How does a nanobody hold a site where greasy aromatic rings sit among polar side chains and exposed backbone? It must cover the rings without leaving the polar groups buried and unpaired. That is the problem posed by our target, a DUF3467 domain-containing protein from Thermoprotei.

Target sequence: MAECKVYRNMDVKRVVAFIPEGHKHVRILVEFSDSIIVLQEATVNSILRAYINVSFHPLRKACELILTKLTERKKDYAEYQHIESDRDEDEIIKDVMAICGADSG

Starting nanobody: QVQLQESGGGLVQAGGSLRLSCTTSGLTSRIIGLSWFRQAPGEEREFVGAINRFVDGTDYADSVKGRFTISRDNAKNTFYLQMNSLKTEDTAVYYCAAKAPSVTNPYERILYWGQGTQVTVSS

Here is the predicted structure of the unmutated complex.
Amino acid sequence: MAECKVYRNMDVKRVVAFIPEGHKHVRILVEFSDSIIVLQEATVNSILRAYINVSFHPLRKACELILTKLTERKKDYAEYQHIESDRDEDEIIKDVMAICGADSG
Amino acid sequence: QVQLQESGGGLVQAGGSLRLSCTTSGLTSRIIGLSWFRQAPGEEREFVGAINRFVDGTDYADSVKGRFTISRDNAKNTFYLQMNSLKTEDTAVYYCAAKAPSVTNPYERILYWGQGTQVTVSS
Repeated sequence: MAECKVYRNMDVKRVVAFIPEGHKHVRILVEFSDSIIVLQEATVNSILRAYINVSFHPLRKACELILTKLTERKKDYAEYQHIESDRDEDEIIKDVMAICGADSG
Repeated sequence: QVQLQESGGGLVQAGGSLRLSCTTSGLTSRIIGLSWFRQAPGEEREFVGAINRFVDGTDYADSVKGRFTISRDNAKNTFYLQMNSLKTEDTAVYYCAAKAPSVTNPYERILYWGQGTQVTVSS
């Protein structure tokens, strides 16, 4: 289990969307105060889907997308996809709070 | 500041139709959707439906599915609730709402409400 690390807005120095030379797909670089990550397009799409689902709906409090290996590989589809779980929202929130604590308010 | 104003309410016969409008101002790109709620006398505010501002996406309460449709006109900053096959139990004050960052705490999201418009369905 990876440790939880919380980055506050002030700890995010740069966010860069780019297409590397010789590539076709967008990446997102996120520079934190102590590290840099680069996210591939499929992950960026999953982050956006989760954000939109919660922000779109007044009654939604959580959206969990789970990395799932497809049992039948179709042309033009990735072998792995993030698929929305059917877990109860309160259970999802409880699990996240147990991993990261209350994350001081 | 987000502002929402409902209009189009009124008196209608059961089985009839009515279209409500929600005129908006101050919507930023961080506001993804608009919702309709309703409140009958003596009842709690009840979710009716929601629409995504930027992509196709709607959701409806079971009690109104198939009868109510939410749409948007982004050029007019207006959202609509088309109510068909109205029933007496649809009688309520209808509210437009937006889930938006708080003015006093931008890291907190709250529902901003319009003033409401009365819909009365007579038998």

Numbering runs sequentially along each chain, not by an antibody scheme, and all mutations are in the nanobody. Every structure and every effect on binding here is a computer's judgment of a modelled interface, not a measurement.

At the start, which is our first working design, the nanobody's CDR1 and CDR2 loops cover target Phe56, while its framework residues Phe37 and Phe47 rest against target Pro58 and Leu59.

Problem: What happens with Gly57 to Asp in CDR2 and Lys99 to Ala in CDR3?

Solution: The variant ranks lower, with no reliable pose, and is dropped. Gly57 only grazed the target, but Lys99 hydrogen-bonded to the backbone of target Val54, His57 and Arg60. Alanine cannot do that, a plausible but unisolated cause.

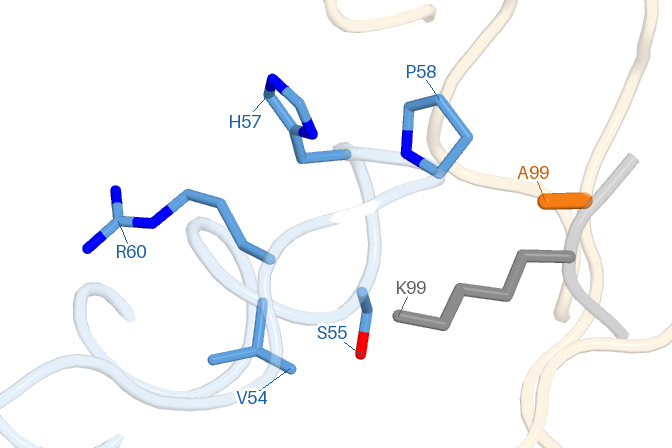
Lys99 to Ala near target Val54, His57 and Arg60, with the old side chain gray, the new one orange and the target blue. The close-ups each come from a single predicted structure, whose polar contacts are dashed; some don't hold up in repeat predictions, and the text doesn't count them.

Problem: What about Ile32 to Leu in CDR1, with Val103 to Pro in CDR3?

Solution: This is predicted to weaken binding, so the starting design stays. Ile32 lay against target Tyr51, Ser55 and Phe56, while Val103 had no lasting contact. The variant cannot be placed confidently; altered branching or a stiffer loop could be responsible.

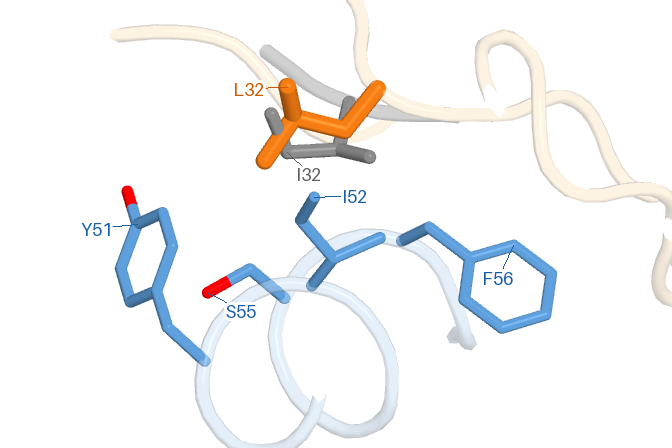
Ile32 to Leu beside target Tyr51, Ser55 and Phe56.

Problem: Suppose we combine Ile32 to Phe and Gly33 to Met in CDR1 with Val55 to Tyr and Gly57 to Asp in CDR2?

Solution: The variant ranks far higher and becomes the working design. The nanobody shifts its pose. Phe32 covers target Ile52 and Phe56, and Met33 fills in against target Asn53, Phe56 and His57, where glycine offered almost nothing. Unlike the idle valine, Tyr55 lies along target Leu48, Arg49 and Ile52. Asp57 forms a salt bridge with target Arg49 and a hydrogen bond with target Asn53, despite the like charge of target Glu84 nearby.

Larger side chains and a complementary charge appear to recruit more of the target's helix, though the credit is shared. Asp57 also featured in the first round, so its company matters.

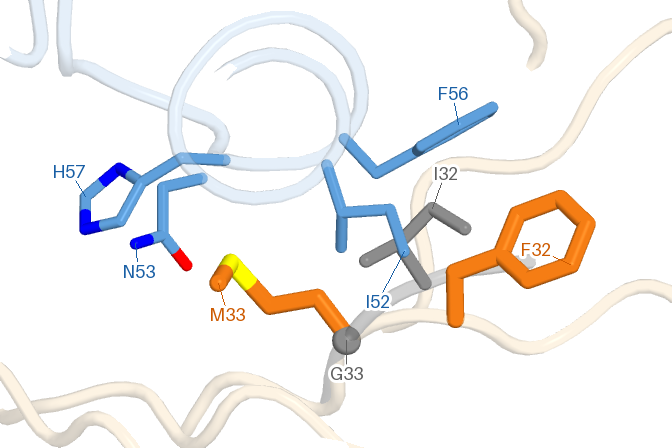
Ile32 to Phe and Gly33 to Met by target Ile52, Asn53, Phe56 and His57, with the earlier binder superimposed on the variant's pose.

Problem: How do Asp59 to Thr in CDR2 and Arg109 to Thr in CDR3 fare?

Solution: They are predicted to be deleterious and are discarded. Thr59 keeps the hydrogen bond to target His57 but loses the packing. Arg109 hydrogen-bonded to target Tyr51 and Ser55 and leaned on target Phe56; threonine hardly reaches, which probably costs more.

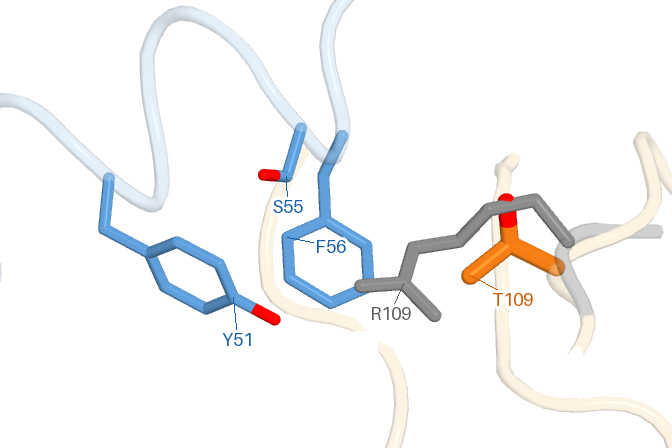
Arg109 to Thr near target Tyr51, Ser55 and Phe56.

Problem: What follows from Tyr55 to Val with Asp57 to Ile?

Solution: The pair ranks far lower and is set aside. No dependable pose emerges. Presumably valine is too short to lie along the helix, while isoleucine offers target Arg49 and Asn53 neither charge nor hydrogen bonds.

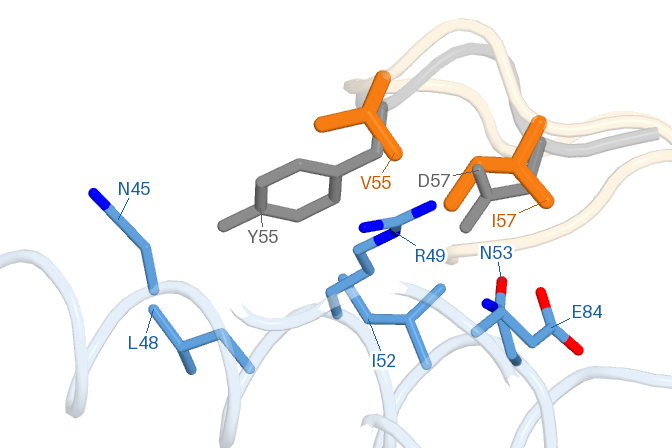
Tyr55 to Val and Asp57 to Ile by target Leu48, Arg49, Ile52 and Asn53, overlaid on the earlier pose.

Problem: And Met33 to Thr with Asp57 to Gln?

Solution: Predicted binding weakens greatly, and neither is kept. Thr33 gains a backbone hydrogen bond at target Phe56 but lets go of target Asn53 and His57. Gln57 hydrogen-bonds to target Asn53 and Glu84, removing the charge conflict but also the salt bridge. New hydrogen bonds seem a poor exchange for the lost packing and ion pair.

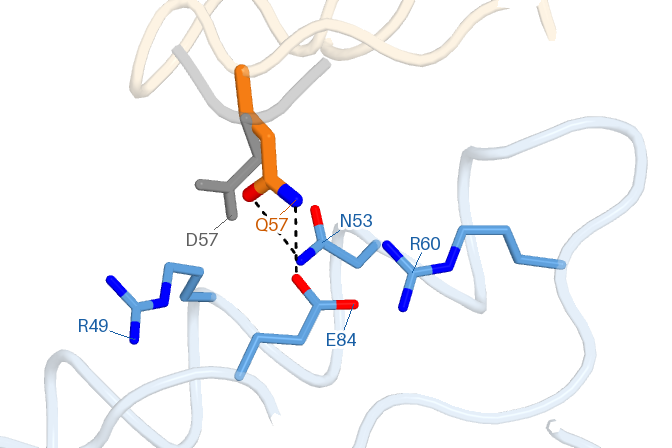
Asp57 to Gln among target Arg49, Asn53, Arg60 and Glu84.

Problem: What do Phe32 to Trp, Met33 to His, Tyr55 to Trp and, in CDR3, Ala100 to Ile achieve?

Solution: The set is predicted to be neutral, so the working design stands. Trp32 covers the same residues as phenylalanine. His33 packs against target Ile52, Phe56 and His57 and adds a backbone hydrogen bond. Trp55 trades target Ile52 for Asn45, and Ile100 stays peripheral. Other large side chains can apparently do similar work.

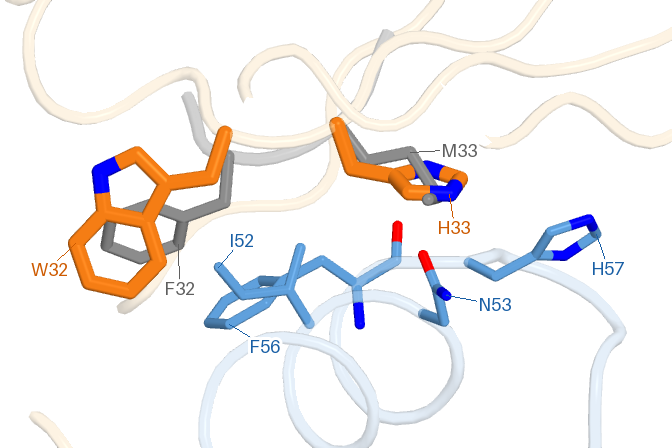
Met33 to His and Phe32 to Trp beside target Ile52, Phe56 and His57.

Problem: Where do Met33 to Gly, Tyr55 to Val, Asp57 to Ile and, in CDR3, Ile110 to Val lead?

Solution: To a far lower rank, so none is retained. Gly33 and Ile57 merely brush target Phe56, Val55 loses the helix, and position 110 remains out of contact. The pose moves, with Phe32 meeting target Tyr51 and Ser55 as Ile32 once did, which suggests a return toward the starting grip.

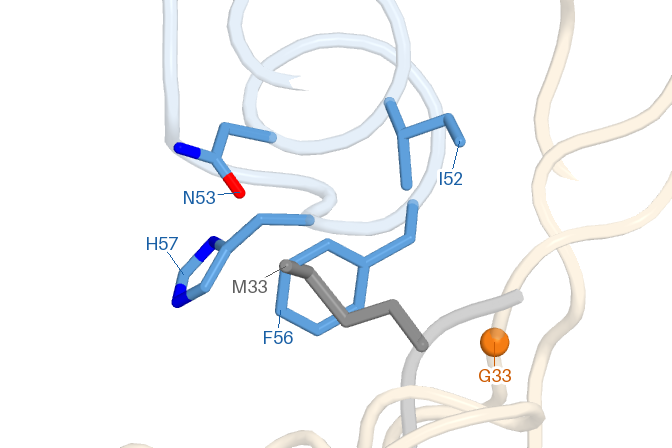
Met33 to Gly near target Asn53, Phe56 and His57.

Problem: What of Arg30 to Ser in CDR1, alongside Phe32 to Leu, Met33 to Gly and Asp57 to Ile?

Solution: These are predicted to be strongly deleterious and are rejected. Position 30 makes no stable contact either way, and Leu32 still reaches target Ile52 and Phe56. The likelier costs are the packing lost at 33 and the polar bonds lost at 57.

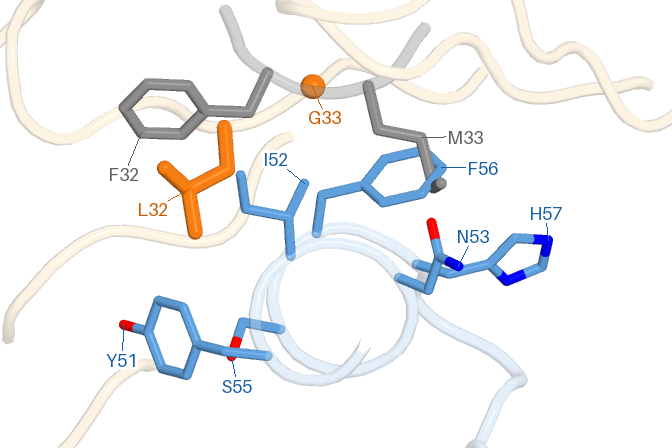
Phe32 to Leu and Met33 to Gly by target Tyr51, Ile52, Phe56 and His57.

Problem: Now take Ser35 to Arg in CDR1, Ala50 to Ser in CDR2, and Pro101 to Arg and Arg109 to Ser in CDR3. What happens?

Solution: The variant ranks far lower and is dropped, its pose uncertain. Ser35 sat against target Pro58, Pro101 against target Phe56, and Ala50 just beside target His57. Two long arginines may crowd these spots, while Ser109 lacks the reach of the residue it replaces.

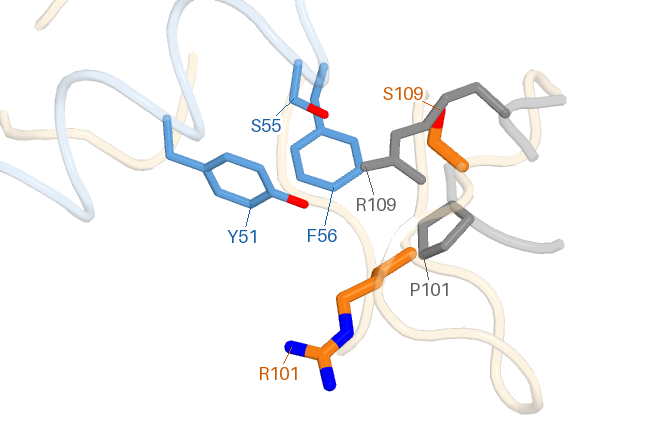
Pro101 to Arg and Arg109 to Ser near target Tyr51, Ser55 and Phe56, overlaid on the earlier pose.

Problem: How does Ala50 to Glu with Arg109 to Leu compare?

Solution: It is predicted to weaken binding sharply and is not adopted. Without a trustworthy pose we can only infer why: leucine cannot hydrogen-bond to target Tyr51 and Ser55, and glutamate may force a charge into a tight space by target His57.

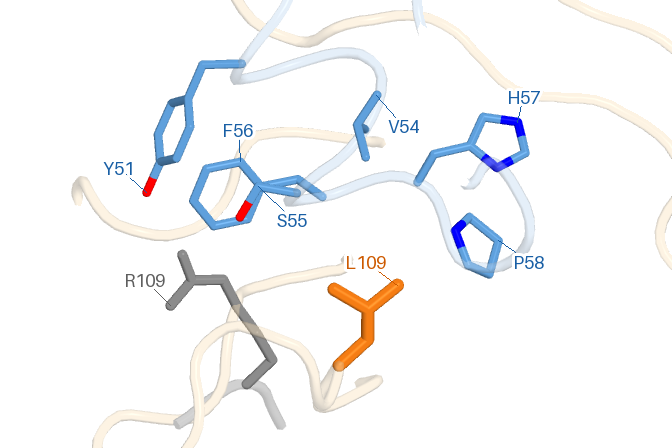
Arg109 to Leu near target Tyr51, Ser55 and Phe56, overlaid on the earlier pose.

Problem: What does Phe32 to Leu do together with just Asp57 to Ile?

Solution: It ranks far below the working design, which stays. The model finds no convincing arrangement. Although Met33 and Tyr55 remain, they apparently cannot compensate for losing both the ring over target Phe56 and the charge facing target Arg49.

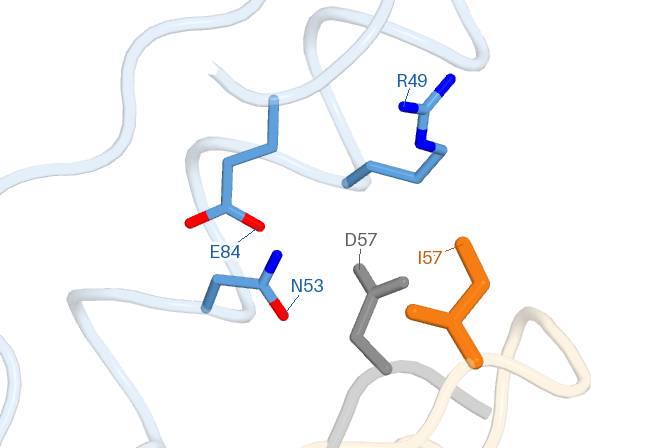
Asp57 to Ile beside target Arg49, Asn53 and Glu84.

Problem: Consider Phe32 to Leu, Met33 to Glu and, in CDR2, Asn52 to Gly and Asp57 to Tyr. What is the verdict?

Solution: Strongly deleterious by prediction, with no settled pose, so all are discarded. Glutamate would bring charge against target Phe56, glycine gives up Asn52's hydrogen bond to target Asn53, and tyrosine cannot form the salt bridge. Their shares cannot be separated.

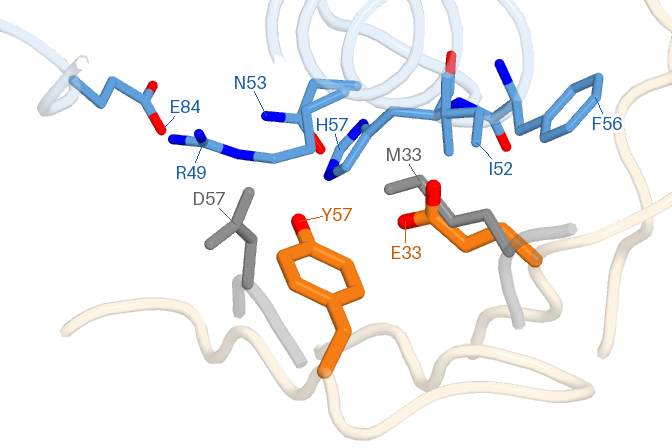
Met33 to Glu and Asp57 to Tyr by target Arg49, Asn53, Phe56 and His57.

Problem: What if Tyr55 to Val and Asp57 to Ile come with Thr104 to Ser and Ile110 to Lys in CDR3?

Solution: This ranks far lower and is left behind, again without a credible pose. Neither CDR3 position held the target steadily, and the CDR2 pair gave a similar result alone, so that pair is probably explanation enough.

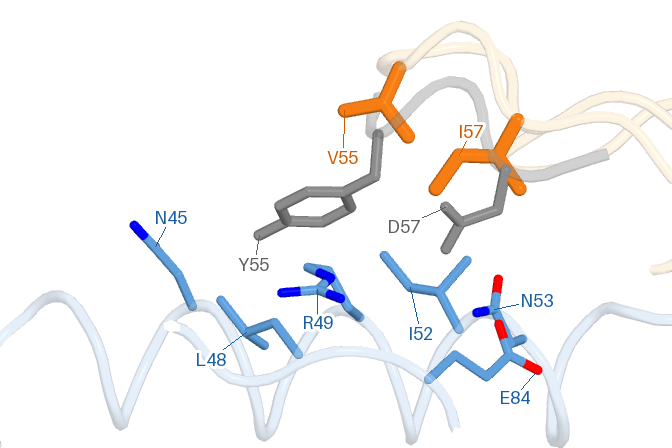
Asp57 to Ile and Tyr55 to Val near target Leu48, Arg49, Ile52 and Asn53.

Problem: What comes of Met33 to Gly and Tyr55 to Val by themselves?

Solution: Binding is predicted to weaken greatly, and both are rejected. Each position loses its packing and the pose shifts. Asp57, although unchanged, loses its bonds to target Arg49 and Asn53. The bulky residues seem to hold the aspartate where it can work.

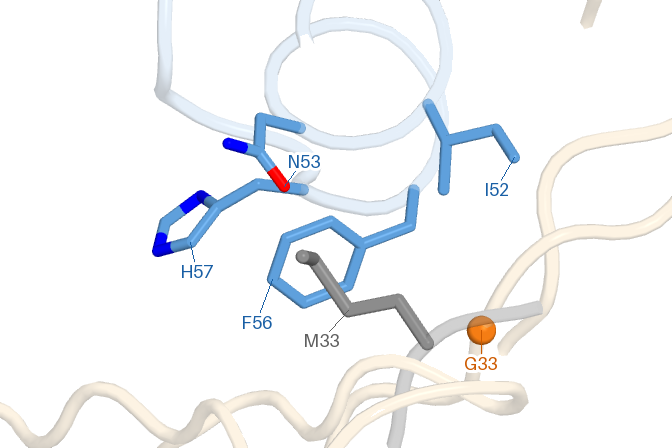
Met33 to Gly beside target Ile52, Asn53, Phe56 and His57.

Problem: How about Thr28 to Ile in CDR1 with Asn52 to Ser?

Solution: The pair ranks higher and enters the working design. Position 28 makes no regular contact before or after. Ser52 gives up asparagine's packing on target Ile52 and its hydrogen bond to target Asn53, while Tyr55 gains contact with target Asn45. A smaller neighbor may let CDR2 settle, but the contacts do not clearly explain the gain.

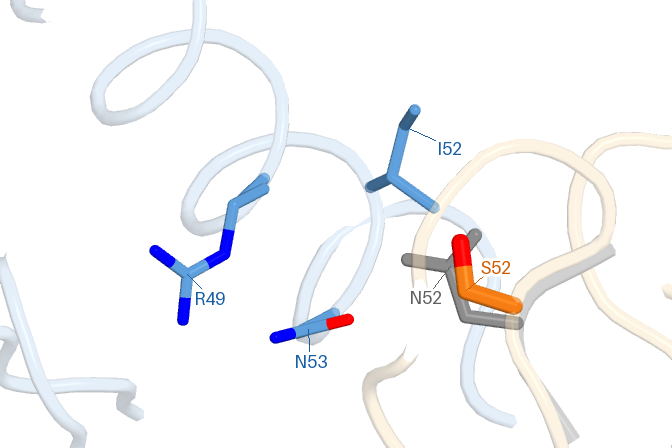
Asn52 to Ser near target Arg49, Ile52 and Asn53.

Problem: What is the effect of Phe32 to Leu, Asp57 to Gly, Lys99 to Gly and Arg109 to Asn?

Solution: The variant ranks far lower and is dropped, with no reliable pose. It removes an aromatic ring, the salt bridge, and two long side chains that touched target Phe56 while hydrogen-bonding to nearby backbone. Several losses probably add up.

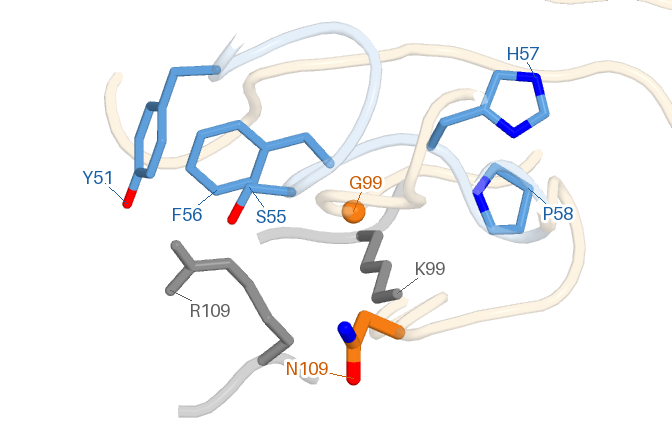
Arg109 to Asn and Lys99 to Gly by target Tyr51, Ser55, Phe56 and His57, overlaid on the earlier pose.

The best design overall therefore carries Ile28, Phe32, Met33, Ser52, Tyr55 and Asp57. It ranks far above the start, and its interface is predicted with confidence.

Final nanobody: QVQLQESGGGLVQAGGSLRLSCTTSGLISRIFMLSWFRQAPGEEREFVGAISRFYDDTDYADSVKGRFTISRDNAKNTFYLQMNSLKTEDTAVYYCAAKAPSVTNPYERILYWGQGTQVTVSS

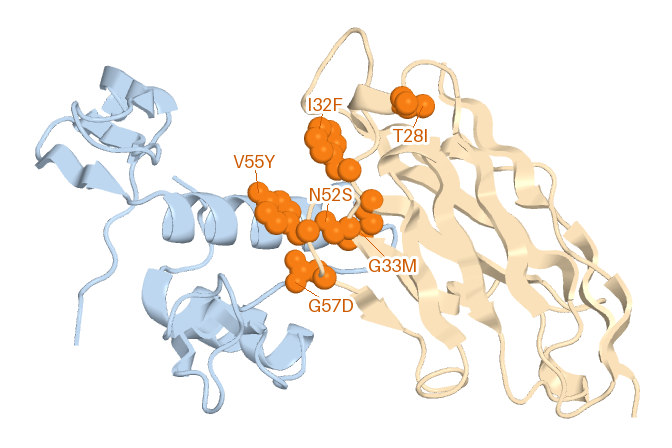
The final complex, target pale blue and nanobody pale orange, with side chains that differ from the start as orange spheres.

So what does this target want? The predictions favor surrounding target Phe56 with an aromatic residue at nanobody position 32, a large uncharged one at 33, and Pro101. They favor an aromatic at 55 along target Asn45, Leu48, Arg49 and Ile52, with Asp57 pairing with target Arg49 and Asn53. Long donors suit the polar edge: Lys99 for the backbone of target His57, and Arg109 for target Tyr51 and Ser55. Nanobody Ser35, Phe37 and Phe47 cradle target Pro58, Asp59 hydrogen-bonds to target His57, and a small serine suits 52, at least alongside Ile28.

Since mutations always came in groups, these preferences are inferences. The predictions argue against shrinking 33 and 55, removing the charge at 57, shortening 99 or 109, and crowding 35 or 50 with large charged side chains.